The target was glucosylceramidase from Actinomycetes, in a sequence that may be one domain of the whole protein: MINQNSGKCLVAADRGTANGTALQQWACGANTNQEWQFRSTGDGYYQVVNRNAPGLAWDVSGGAGATADGTTVQLWSYVGGSNQQWQAVDRGNGYYSFVARNSGKCLDVRDQSAVDGGLLQQWSCTSGPAQSFQLAAQP
The starting binder was a minibinder of 69 residues: RKKQLRAILVAFRNEPTLPADGKQSVQDEIDALDKGYNSVRVAAALVLFNLAKYEKKFPGYFEKLRKFV

A model of the two together, with the target as the first chain:
Amino acid sequence: MINQNSGKCLVAADRGTANGTALQQWACGANTNQEWQFRSTGDGYYQVVNRNAPGLAWDVSGGAGATADGTTVQLWSYVGGSNQQWQAVDRGNGYYSFVARNSGKCLDVRDQSAVDGGLLQQWSCTSGPAQSFQLAAQP
Amino acid sequence: RKKQLRAILVAFRNEPTLPADGKQSVQDEIDALDKGYNSVRVAAALVLFNLAKYEKKFPGYFEKLRKFV
């Protein structure tokens, strides 16, 4: 999963297996903390889970009512909330946006960060490169 | 195009050596495609992404699926 703006991969921070583990961008590598799987909800949405910690999914912090721009996206135990359910939207040229079910907002690299450790948030969908991700097959 | 992709996905799901987690992922994308939730491009991309660990075992299916992305 590669961000268009930075060319960096989405990772679970450090060896994080706990609720509240940060979702970050980081230089791409072969670690399982950069490997993701889409698990269907059966109704057009997906939980996105980490291979290293498969019980943890992309989570808009604060639950289904957390709809504001700038709300942090973290890893949290999957409990079926709409803030943990995402839809892939084709942006063309091999890039996709990910729309949170609870808010209709896009996964976004905060402040258009191009550095390792840049945090992920939800933000009003812009079609910009900070909200565009490549679904390349991982080595 | 939808019919062509679906035929490839059904054949892949039916491979006896594809592990159960891979079969489930392919079936989920067949179902999403049938219900109109995903375009052909999205369905192919999600299968390629989720099953990437099986590419060395099934290179022919990956080659076919890449034509839809």
């Amino acid at each position: 999963m590669i961000n268009q703006n930075s060319g960096k991969c989405l990772v679970a921070a450090d060896r994080g297996t706990a609720n509240g583990t940060a979702l970050q961008q980081w230089a791409c590598g072969a670690n399982t903390n950069q490997e993701w799987q889409f698990r269907s909800t059966g109704d057009g949405y997906y939980q996105v889970v980490n291979r290293n910690a498969p019980g943890l999914a992309w989570d808009v912090s604060g639950g289904a009512g957390a709809t504001a721009d700038g709300t942090t996206v973290q890893l949290w135990s999957y409990v079926g909330g709409s803030n943990q359910q995402w839809q892939a939207v084709d942006r063309g040229n091999g890039y996709y946006s990910f729309v949170a079910r609870n808010s209709g907002k896009c996964l976004d690299v905060r402040d258009q960060s191009a550095v390792d450790g840049g945090l992920l948030q939800q933000w009003s969908c812009t079609s910009g490169p900070a909200q565009s991700f490549q679904l390349a097959a991982q080595p | 195009r939808k019919k062509q992709l679906r035929a490839i996905l059904v054949a892949f799901r039916n491979e006896p050596t594809l592990p159960a987690d891979g079969k489930q992922s392919v079936q989920d994308e067949i179902d999403a495609l049938d219900k109109g939730y995903n375009s052909v491009r999205v369905a192919a991309a999600l299968v390629l992404f989720n099953l990437a660990k099986y590419e060395k075992k099934f290179p022919g299916y990956f080659e076919k699926l890449r034509k839809f992305v």
Every structure and every binding effect described here was computed; nothing was measured.

The Asp28 to Gln, Tyr37 to Ser mutant was predicted to bind the target less avidly than the reference, meaning the best design so far, which at this point was the starting binder. Asp28, in the binder's second helix, had lain against the target's Ser40. Gln28 kept that contact and added hydrogen bonds to the backbone of the target's Phe38 and Ser40. Tyr37, in the loop before the third helix, had covered the target's Asp43 and Gly44, whereas Ser37 only grazed them. The neighboring Lys35 gained a hydrogen bond to the backbone of the target's Gly42. The loss of the large tyrosine side chain may have outweighed the new hydrogen bonds, though the two mutations were not separated. The reference stayed as it was.

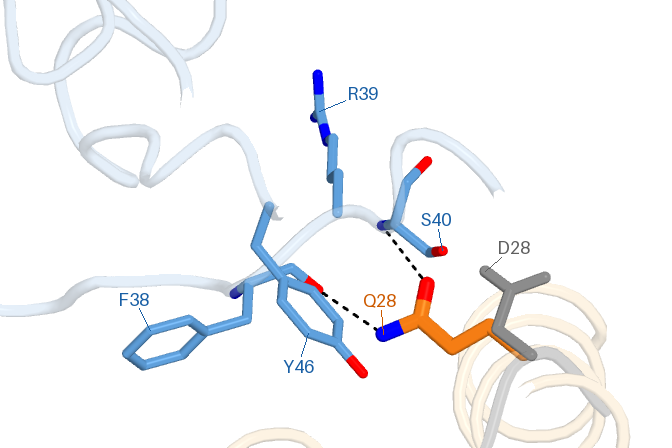
Close-up of Asp28 to Gln, with the old side chain in gray, the new one in orange and the target's Phe38, Arg39, Ser40 and Tyr46 in blue. These views use one predicted model apiece and draw its polar contacts as dashes; only those that persist from model to model count as bonds in the text.

For this binder, Ser25 to Gln was predicted to be binding-neutral. Ser25 sat in the second helix and made only a glancing contact with the target's Gln37. The longer Gln25 did no more. Both side chains are polar and uncharged, and neither found a firm partner, which probably accounts for the even result. The mutation was not carried forward.

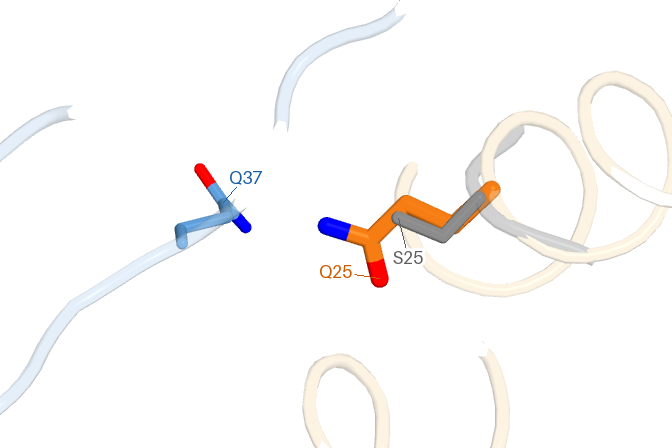
Close-up of Ser25 to Gln, beside the target's Gln37.

In the predictions, Asn38 to Trp placed the binder far below the reference. Asn38, in the loop before the third helix, had made a hydrogen bond to the target's Tyr46. Trp38 gave that up and instead lay against Tyr46 and Gly44 of the target. At a distance from the mutation, the binder's Ala52 also lost its contact with the target's Ala137. A small polar side chain probably suited this spot better than a bulky aromatic one, even though the tryptophan did touch the target. The reference kept Asn38.

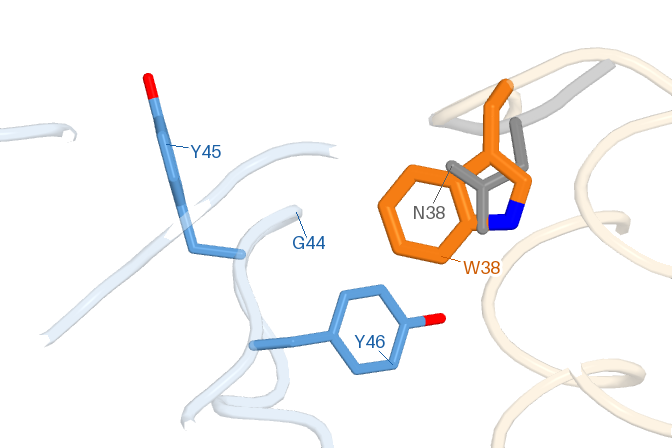
Close-up of Asn38 to Trp, with the target's Gly44, Tyr45 and Tyr46.

Given Glu55 to Arg and Arg66 to Tyr together, the variant was expected to equal the reference in binding the target. Glu55 in the third helix and Arg66 in the fourth had each only skimmed the target's Ala137. Arg55 held no lasting contact. Tyr66 formed a hydrogen bond to the backbone of the target's Gln138 and rested against Pro139, while Ala52 of the binder lost its contact with Ala137. New contacts at this edge of the interface therefore brought no predicted gain, at least in this pairing. Neither mutation was kept.

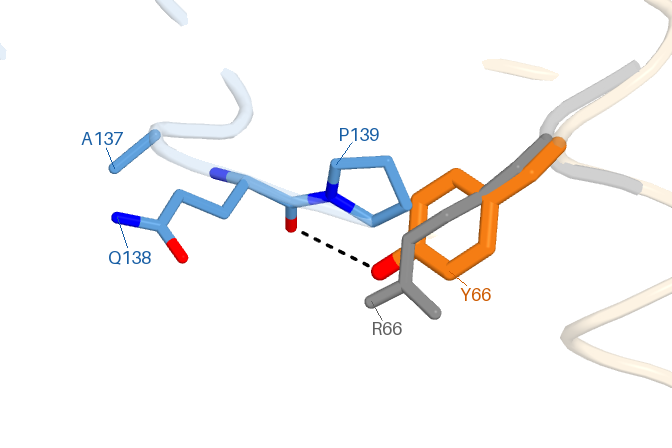
Close-up of Arg66 to Tyr, with the target's Ala137, Gln138 and Pro139.

Once Glu55 was changed to Asp, the interaction with the target was predicted to be preserved as in the reference. This was the same third-helix position, now altered alone and with its negative charge retained. The shorter Asp55 lost the faint touch on the target's Ala137, and Ala52 again lost its own contact there. The original glutamate had contributed so little contact that shortening it probably cost nothing. The reference remained the starting binder.

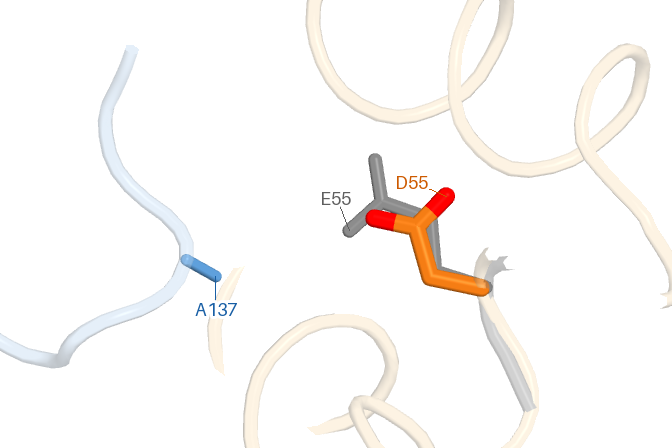
Close-up of Glu55 to Asp, near the target's Ala137.

The Tyr37 to Phe, Phe49 to Met mutant was predicted to bind the target far less avidly than the reference. In the loop, Phe37 covered the target's Asp43 and Gly44 just as Tyr37 had. In the third helix, Phe49 had been in contact with five target residues: Met1, Trp36, Phe38, Leu135 and Ala136. Met49 kept Met1, Phe38 and Leu135 but lost Trp36 and Ala136. Ala45 of the binder picked up a contact with Leu135, and Ala52 lost Ala137. Methionine is hydrophobic but not aromatic, which may have made it a poor stand-in among these target residues. This pair alone could not show how much each mutation mattered, and neither was kept.

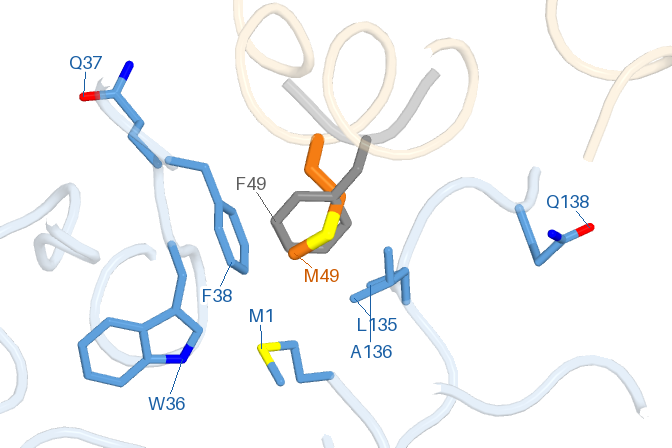
Close-up of Phe49 to Met, with the target's Met1, Trp36, Gln37, Phe38, Leu135, Ala136 and Gln138.

For this binder, Val69 to Ala was predicted to be binding-neutral. Val69 was the binder's last residue, in a loop, and it had only brushed the target's Tyr96. Ala69, smaller still, made no stable contact. So slight a touch was probably worth little to begin with. The reference kept its valine.

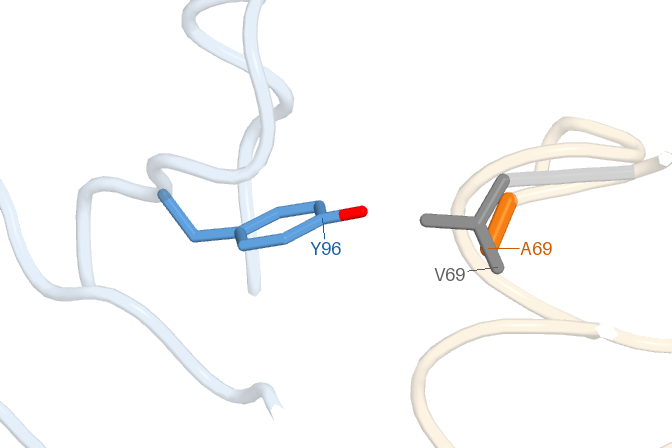
Close-up of Val69 to Ala, near the target's Tyr96.

In the predictions, Leu46 to Trp placed the binder far below the reference. Leu46, in the third helix, had nestled against the target's Phe38 and Tyr46. For Trp46 the modelled placement was too uncertain for its contacts to be read. Tryptophan is much larger than leucine, so crowding is a plausible cause, but the model could not confirm it. Leu46 stayed in the reference.

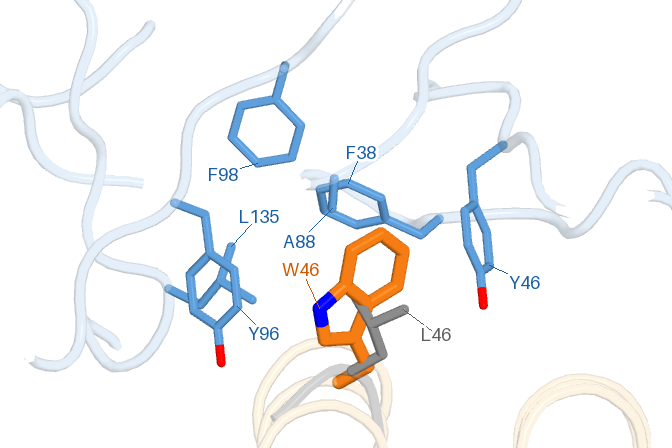
Close-up of Leu46 to Trp, with the target's Phe38, Tyr46, Ala88, Tyr96, Phe98 and Leu135.

Given Leu46 to Ala and Asn50 to Ile together, the variant was expected to fall far short of the reference in binding the target. Leu46 had its contacts with Phe38 and Tyr46 of the target. Asn50, one turn further along the third helix, lay against Phe38 and made a hydrogen bond to that residue's backbone. Neither new side chain was placed reliably enough to describe. Alanine offers less hydrophobic surface than leucine, and the side chain of isoleucine cannot form a hydrogen bond, so either change could have contributed. Both were dropped.

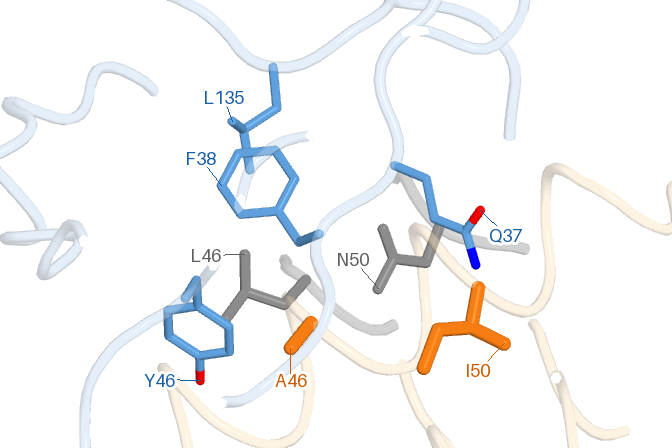
Close-up of Leu46 to Ala and Asn50 to Ile, with the target's Gln37, Phe38, Tyr46 and Leu135.

Once Tyr37 was changed to Phe on its own, the interaction with the target was predicted to be preserved as in the reference. Phe37 covered the target's Asp43 and Gly44 as Tyr37 had, and the only listed loss was Ala52's contact with Ala137. The tyrosine hydroxyl therefore seemed dispensable, with the aromatic ring probably doing the work. The result also shed light on the earlier pair: since Tyr37 to Phe was neutral alone, the large predicted loss there most likely came from Phe49 to Met. The reference was unchanged.

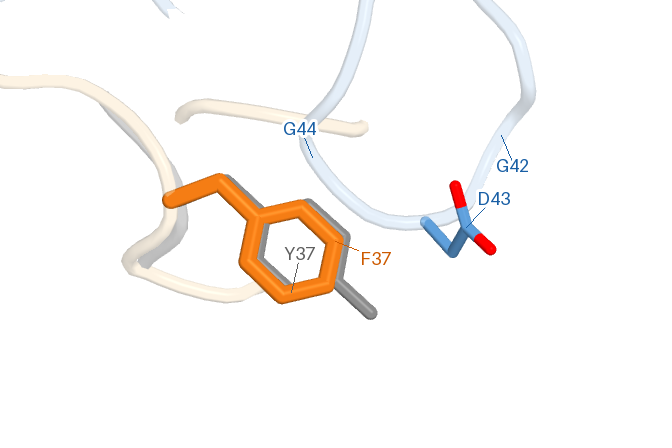
Close-up of Tyr37 to Phe, with the target's Gly42, Asp43 and Gly44.

The Asp28 to Glu, Leu46 to Ile mutant was predicted to bind the target more avidly than the reference. Glu28 stayed against the target's Ser40 and added a hydrogen bond to its backbone, which the shorter Asp28 had not made. Ile46 kept the contacts of Leu46 with Phe38 and Tyr46. Elsewhere, the backbone of the binder's Asn50 gained a hydrogen bond to the target's Arg51. The longer acidic side chain may have helped by reaching that extra bond, but the two mutations were never tested apart. Both were carried forward, so the reference now held Glu28 and Ile46.

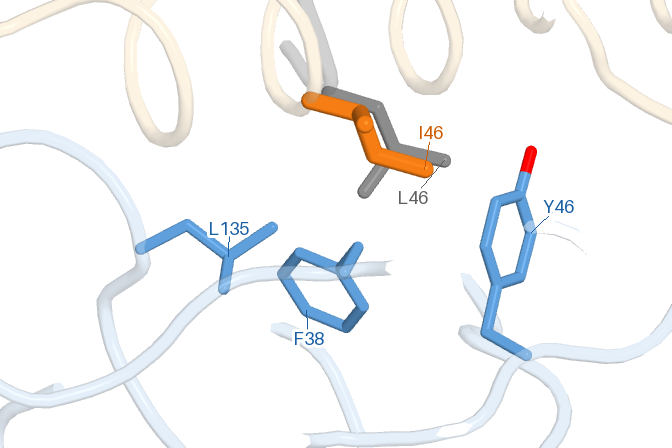
Close-up of Leu46 to Ile, with the target's Phe38, Tyr46 and Leu135.

For this binder, Tyr37 to Arg together with Ile46 to Leu was predicted to hinder binding severely. Arg37 made a hydrogen bond to the backbone of the target's Gly42 and still lay against Asp43, but it lost Gly44. Leu46, a return to the starting residue, touched Phe38 and Tyr46 just as Ile46 had. Losing the aromatic ring at position 37 may have mattered, although the contacts alone do not account for so large a drop, and the pair leaves the blame undivided. The reference kept Tyr37 and Ile46.

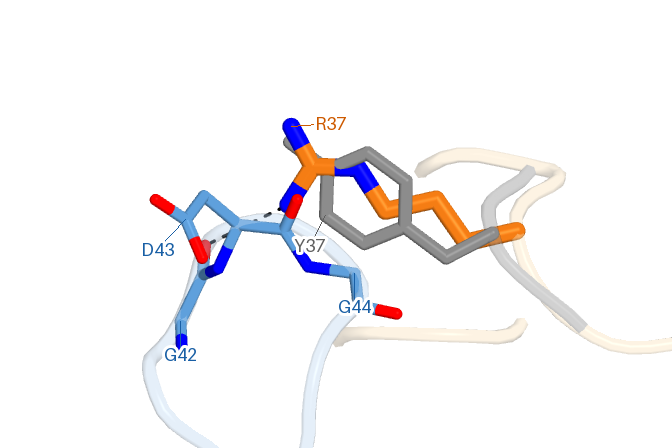
Close-up of Tyr37 to Arg, with the target's Gly42, Asp43 and Gly44.

In the predictions, Asn50 to Glu placed the binder far below the reference. Glu50 still lay against the target's Phe38 and made a hydrogen bond to its backbone, and it added a contact with Gln37. What disappeared was the hydrogen bond from the backbone of residue 50 to the target's Arg51. The binder's Lys53 also no longer sat close to Arg51, whose like charge should repel it. These contacts do not explain the size of the predicted loss. Asn50 was retained.

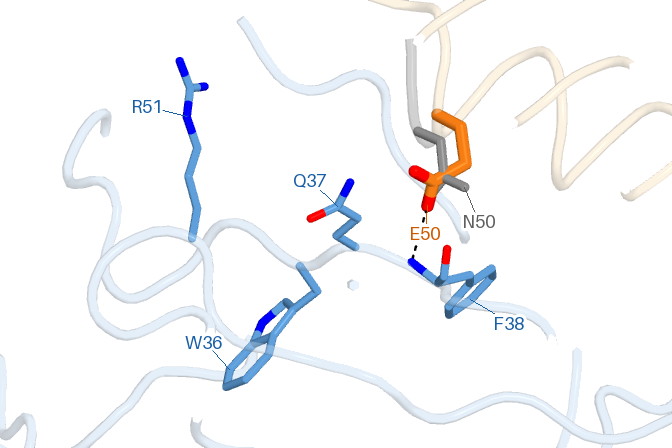
Close-up of Asn50 to Glu, with the target's Trp36, Gln37, Phe38 and Arg51.

Given Val42 to Lys and Phe49 to Thr together, the variant was expected to fall short of the reference in binding the target. Val42, in the third helix, had lain against the target's Tyr96. Lys42 kept that contact, reached Ala88 as well and made a hydrogen bond to its backbone. Thr49 held on to Phe38 alone, losing the target's Met1, Trp36 and Leu135. The backbone hydrogen bond from Asn50 to Arg51 also went. Replacing a large aromatic side chain with a small, partly polar one probably cost more than the lysine gained, but the mutations came as a pair. Neither was adopted.

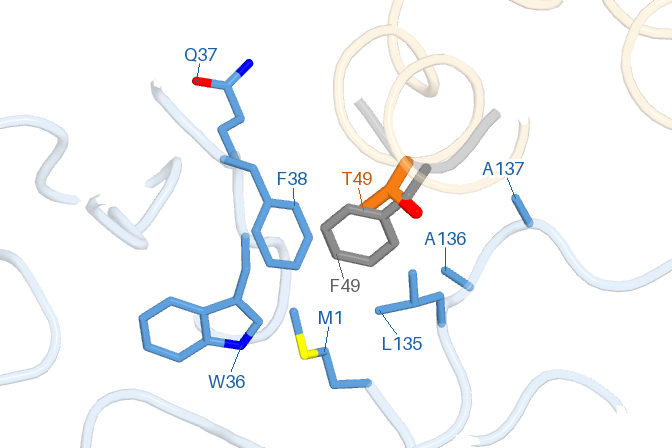
Close-up of Phe49 to Thr, with the target's Met1, Trp36, Gln37, Phe38, Leu135, Ala136 and Ala137.

Once Ala45 was changed to Gly, the interaction with the target was predicted to be strengthened. Ala45, in the third helix, had lain against the target's Tyr96, while Gly45 only grazed Tyr96 and Leu135. Its neighbors gained contacts instead: the backbone of Arg41 made a hydrogen bond to Tyr96, and Val42 now also touched Ala88 and Asp90 of the target. Removing even a methyl group may have made room for these residues to engage. The mutation was made alone, so the predicted gain belongs to it. The reference now carried Glu28, Gly45 and Ile46.

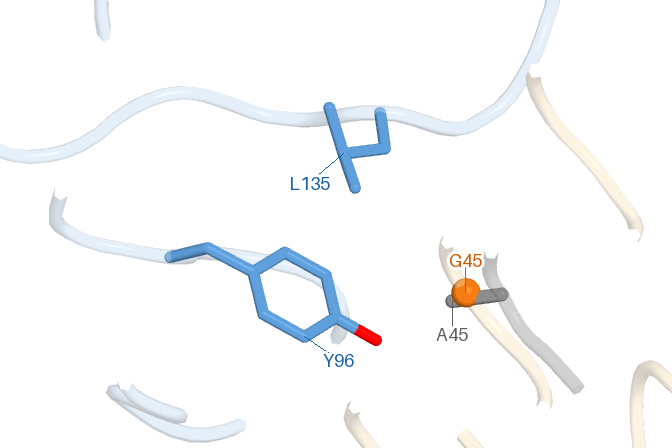
Close-up of Ala45 to Gly, with the target's Tyr96 and Leu135.

The Glu29 to Met, Phe49 to Tyr mutant was predicted to bind the target less avidly than the reference. Glu29, in the second helix, had made a hydrogen bond to the target's Tyr46 and rested against it; Met29 scarcely reached it. Tyr49 kept Trp36, Phe38 and Leu135 of the target and gained a hydrogen bond to the backbone of Trp36, but lost Met1. Methionine's side chain could not replace the glutamate's hydrogen bond, a likely part of the loss, though the share due to Tyr49 is unknown. The reference kept Glu29 and Phe49.

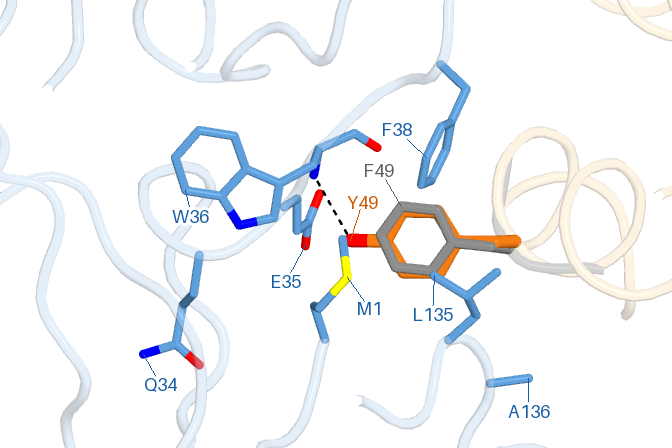
Close-up of Phe49 to Tyr, with the target's Met1, Gln34, Glu35, Trp36, Phe38, Leu135 and Ala136.

For this binder, Ser25 to Phe together with Ala52 to His was predicted to hinder binding. Neither original residue had a stable contact in the reference. Phe25 settled against the target's Gln37, and His52 against Ala137. Meanwhile, the backbone hydrogen bond from Asn50 to the target's Arg51 was lost. Two new contacts against one lost bond do not readily explain the decline, and the effects of the two mutations cannot be told apart. Neither was kept.

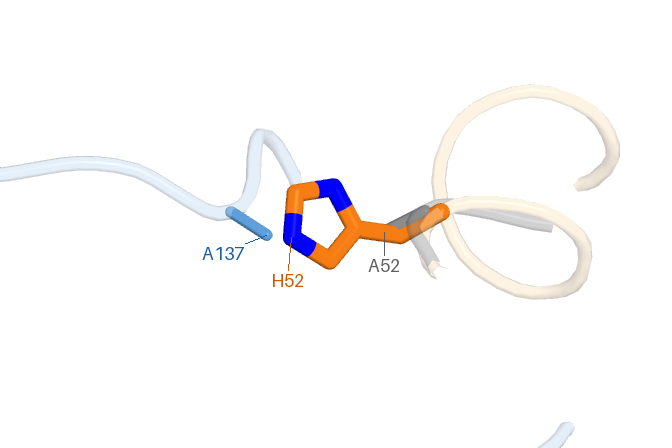
Close-up of Ala52 to His, near the target's Ala137.

That was the last mutant. The best design overall was the reference carrying Asp28 to Glu, Ala45 to Gly and Leu46 to Ile, predicted to bind far better than the starting binder: RKKQLRAILVAFRNEPTLPADGKQSVQEEIDALDKGYNSVRVAAGIVLFNLAKYEKKFPGYFEKLRKFV

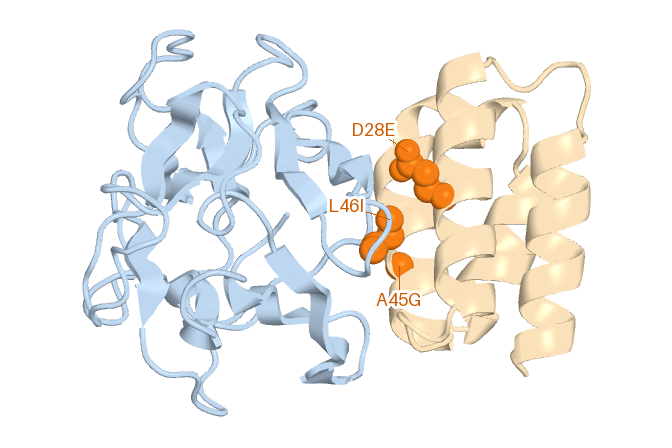
The whole final complex, with the target in pale blue, the binder in pale orange and the side chains that differ from the start shown as orange spheres.

Taken together, the predictions favored a binder whose third helix supplies a hydrophobic core with a few precisely placed polar groups. Position 49 faced the target's Met1, Trp36, Phe38 and Leu135, and phenylalanine was favored there. Methionine, threonine and tyrosine all appeared in weaker mutants, with the case clearest against methionine. Position 46, against Phe38 and Tyr46, favored a mid-sized aliphatic side chain. Tryptophan was strongly disfavored, and alanine fared badly in a pair. Isoleucine's edge over leucine remains uncertain, because it was never tested alone.

Asparagine was favored at position 50, beside Phe38 and Arg51, and at position 38, beside Tyr46. Glutamate at 50 and tryptophan at 38 were each strongly disfavored on their own, even though both still touched the target. Position 45 favored glycine over alanine, leaving space for Arg41 and Val42 to meet Ala88, Asp90 and Tyr96.

Position 37 favored an aromatic ring over Asp43 and Gly44, with phenylalanine as good as tyrosine; serine and arginine appeared only in weaker pairs. In the second helix, glutamate was the favored choice at 28, near Ser40, and at 29, near Tyr46, though every test of those positions was paired with another mutation.

Positions 25, 55, 66 and 69 offered little: the changes there were neutral, apart from phenylalanine at 25, which was part of a weaker pair. The predictions advise against oversized side chains at 38 and 46, against giving up the phenylalanine at 49, and against assuming that an added contact or hydrogen bond means better binding, since several weaker mutants had gained one.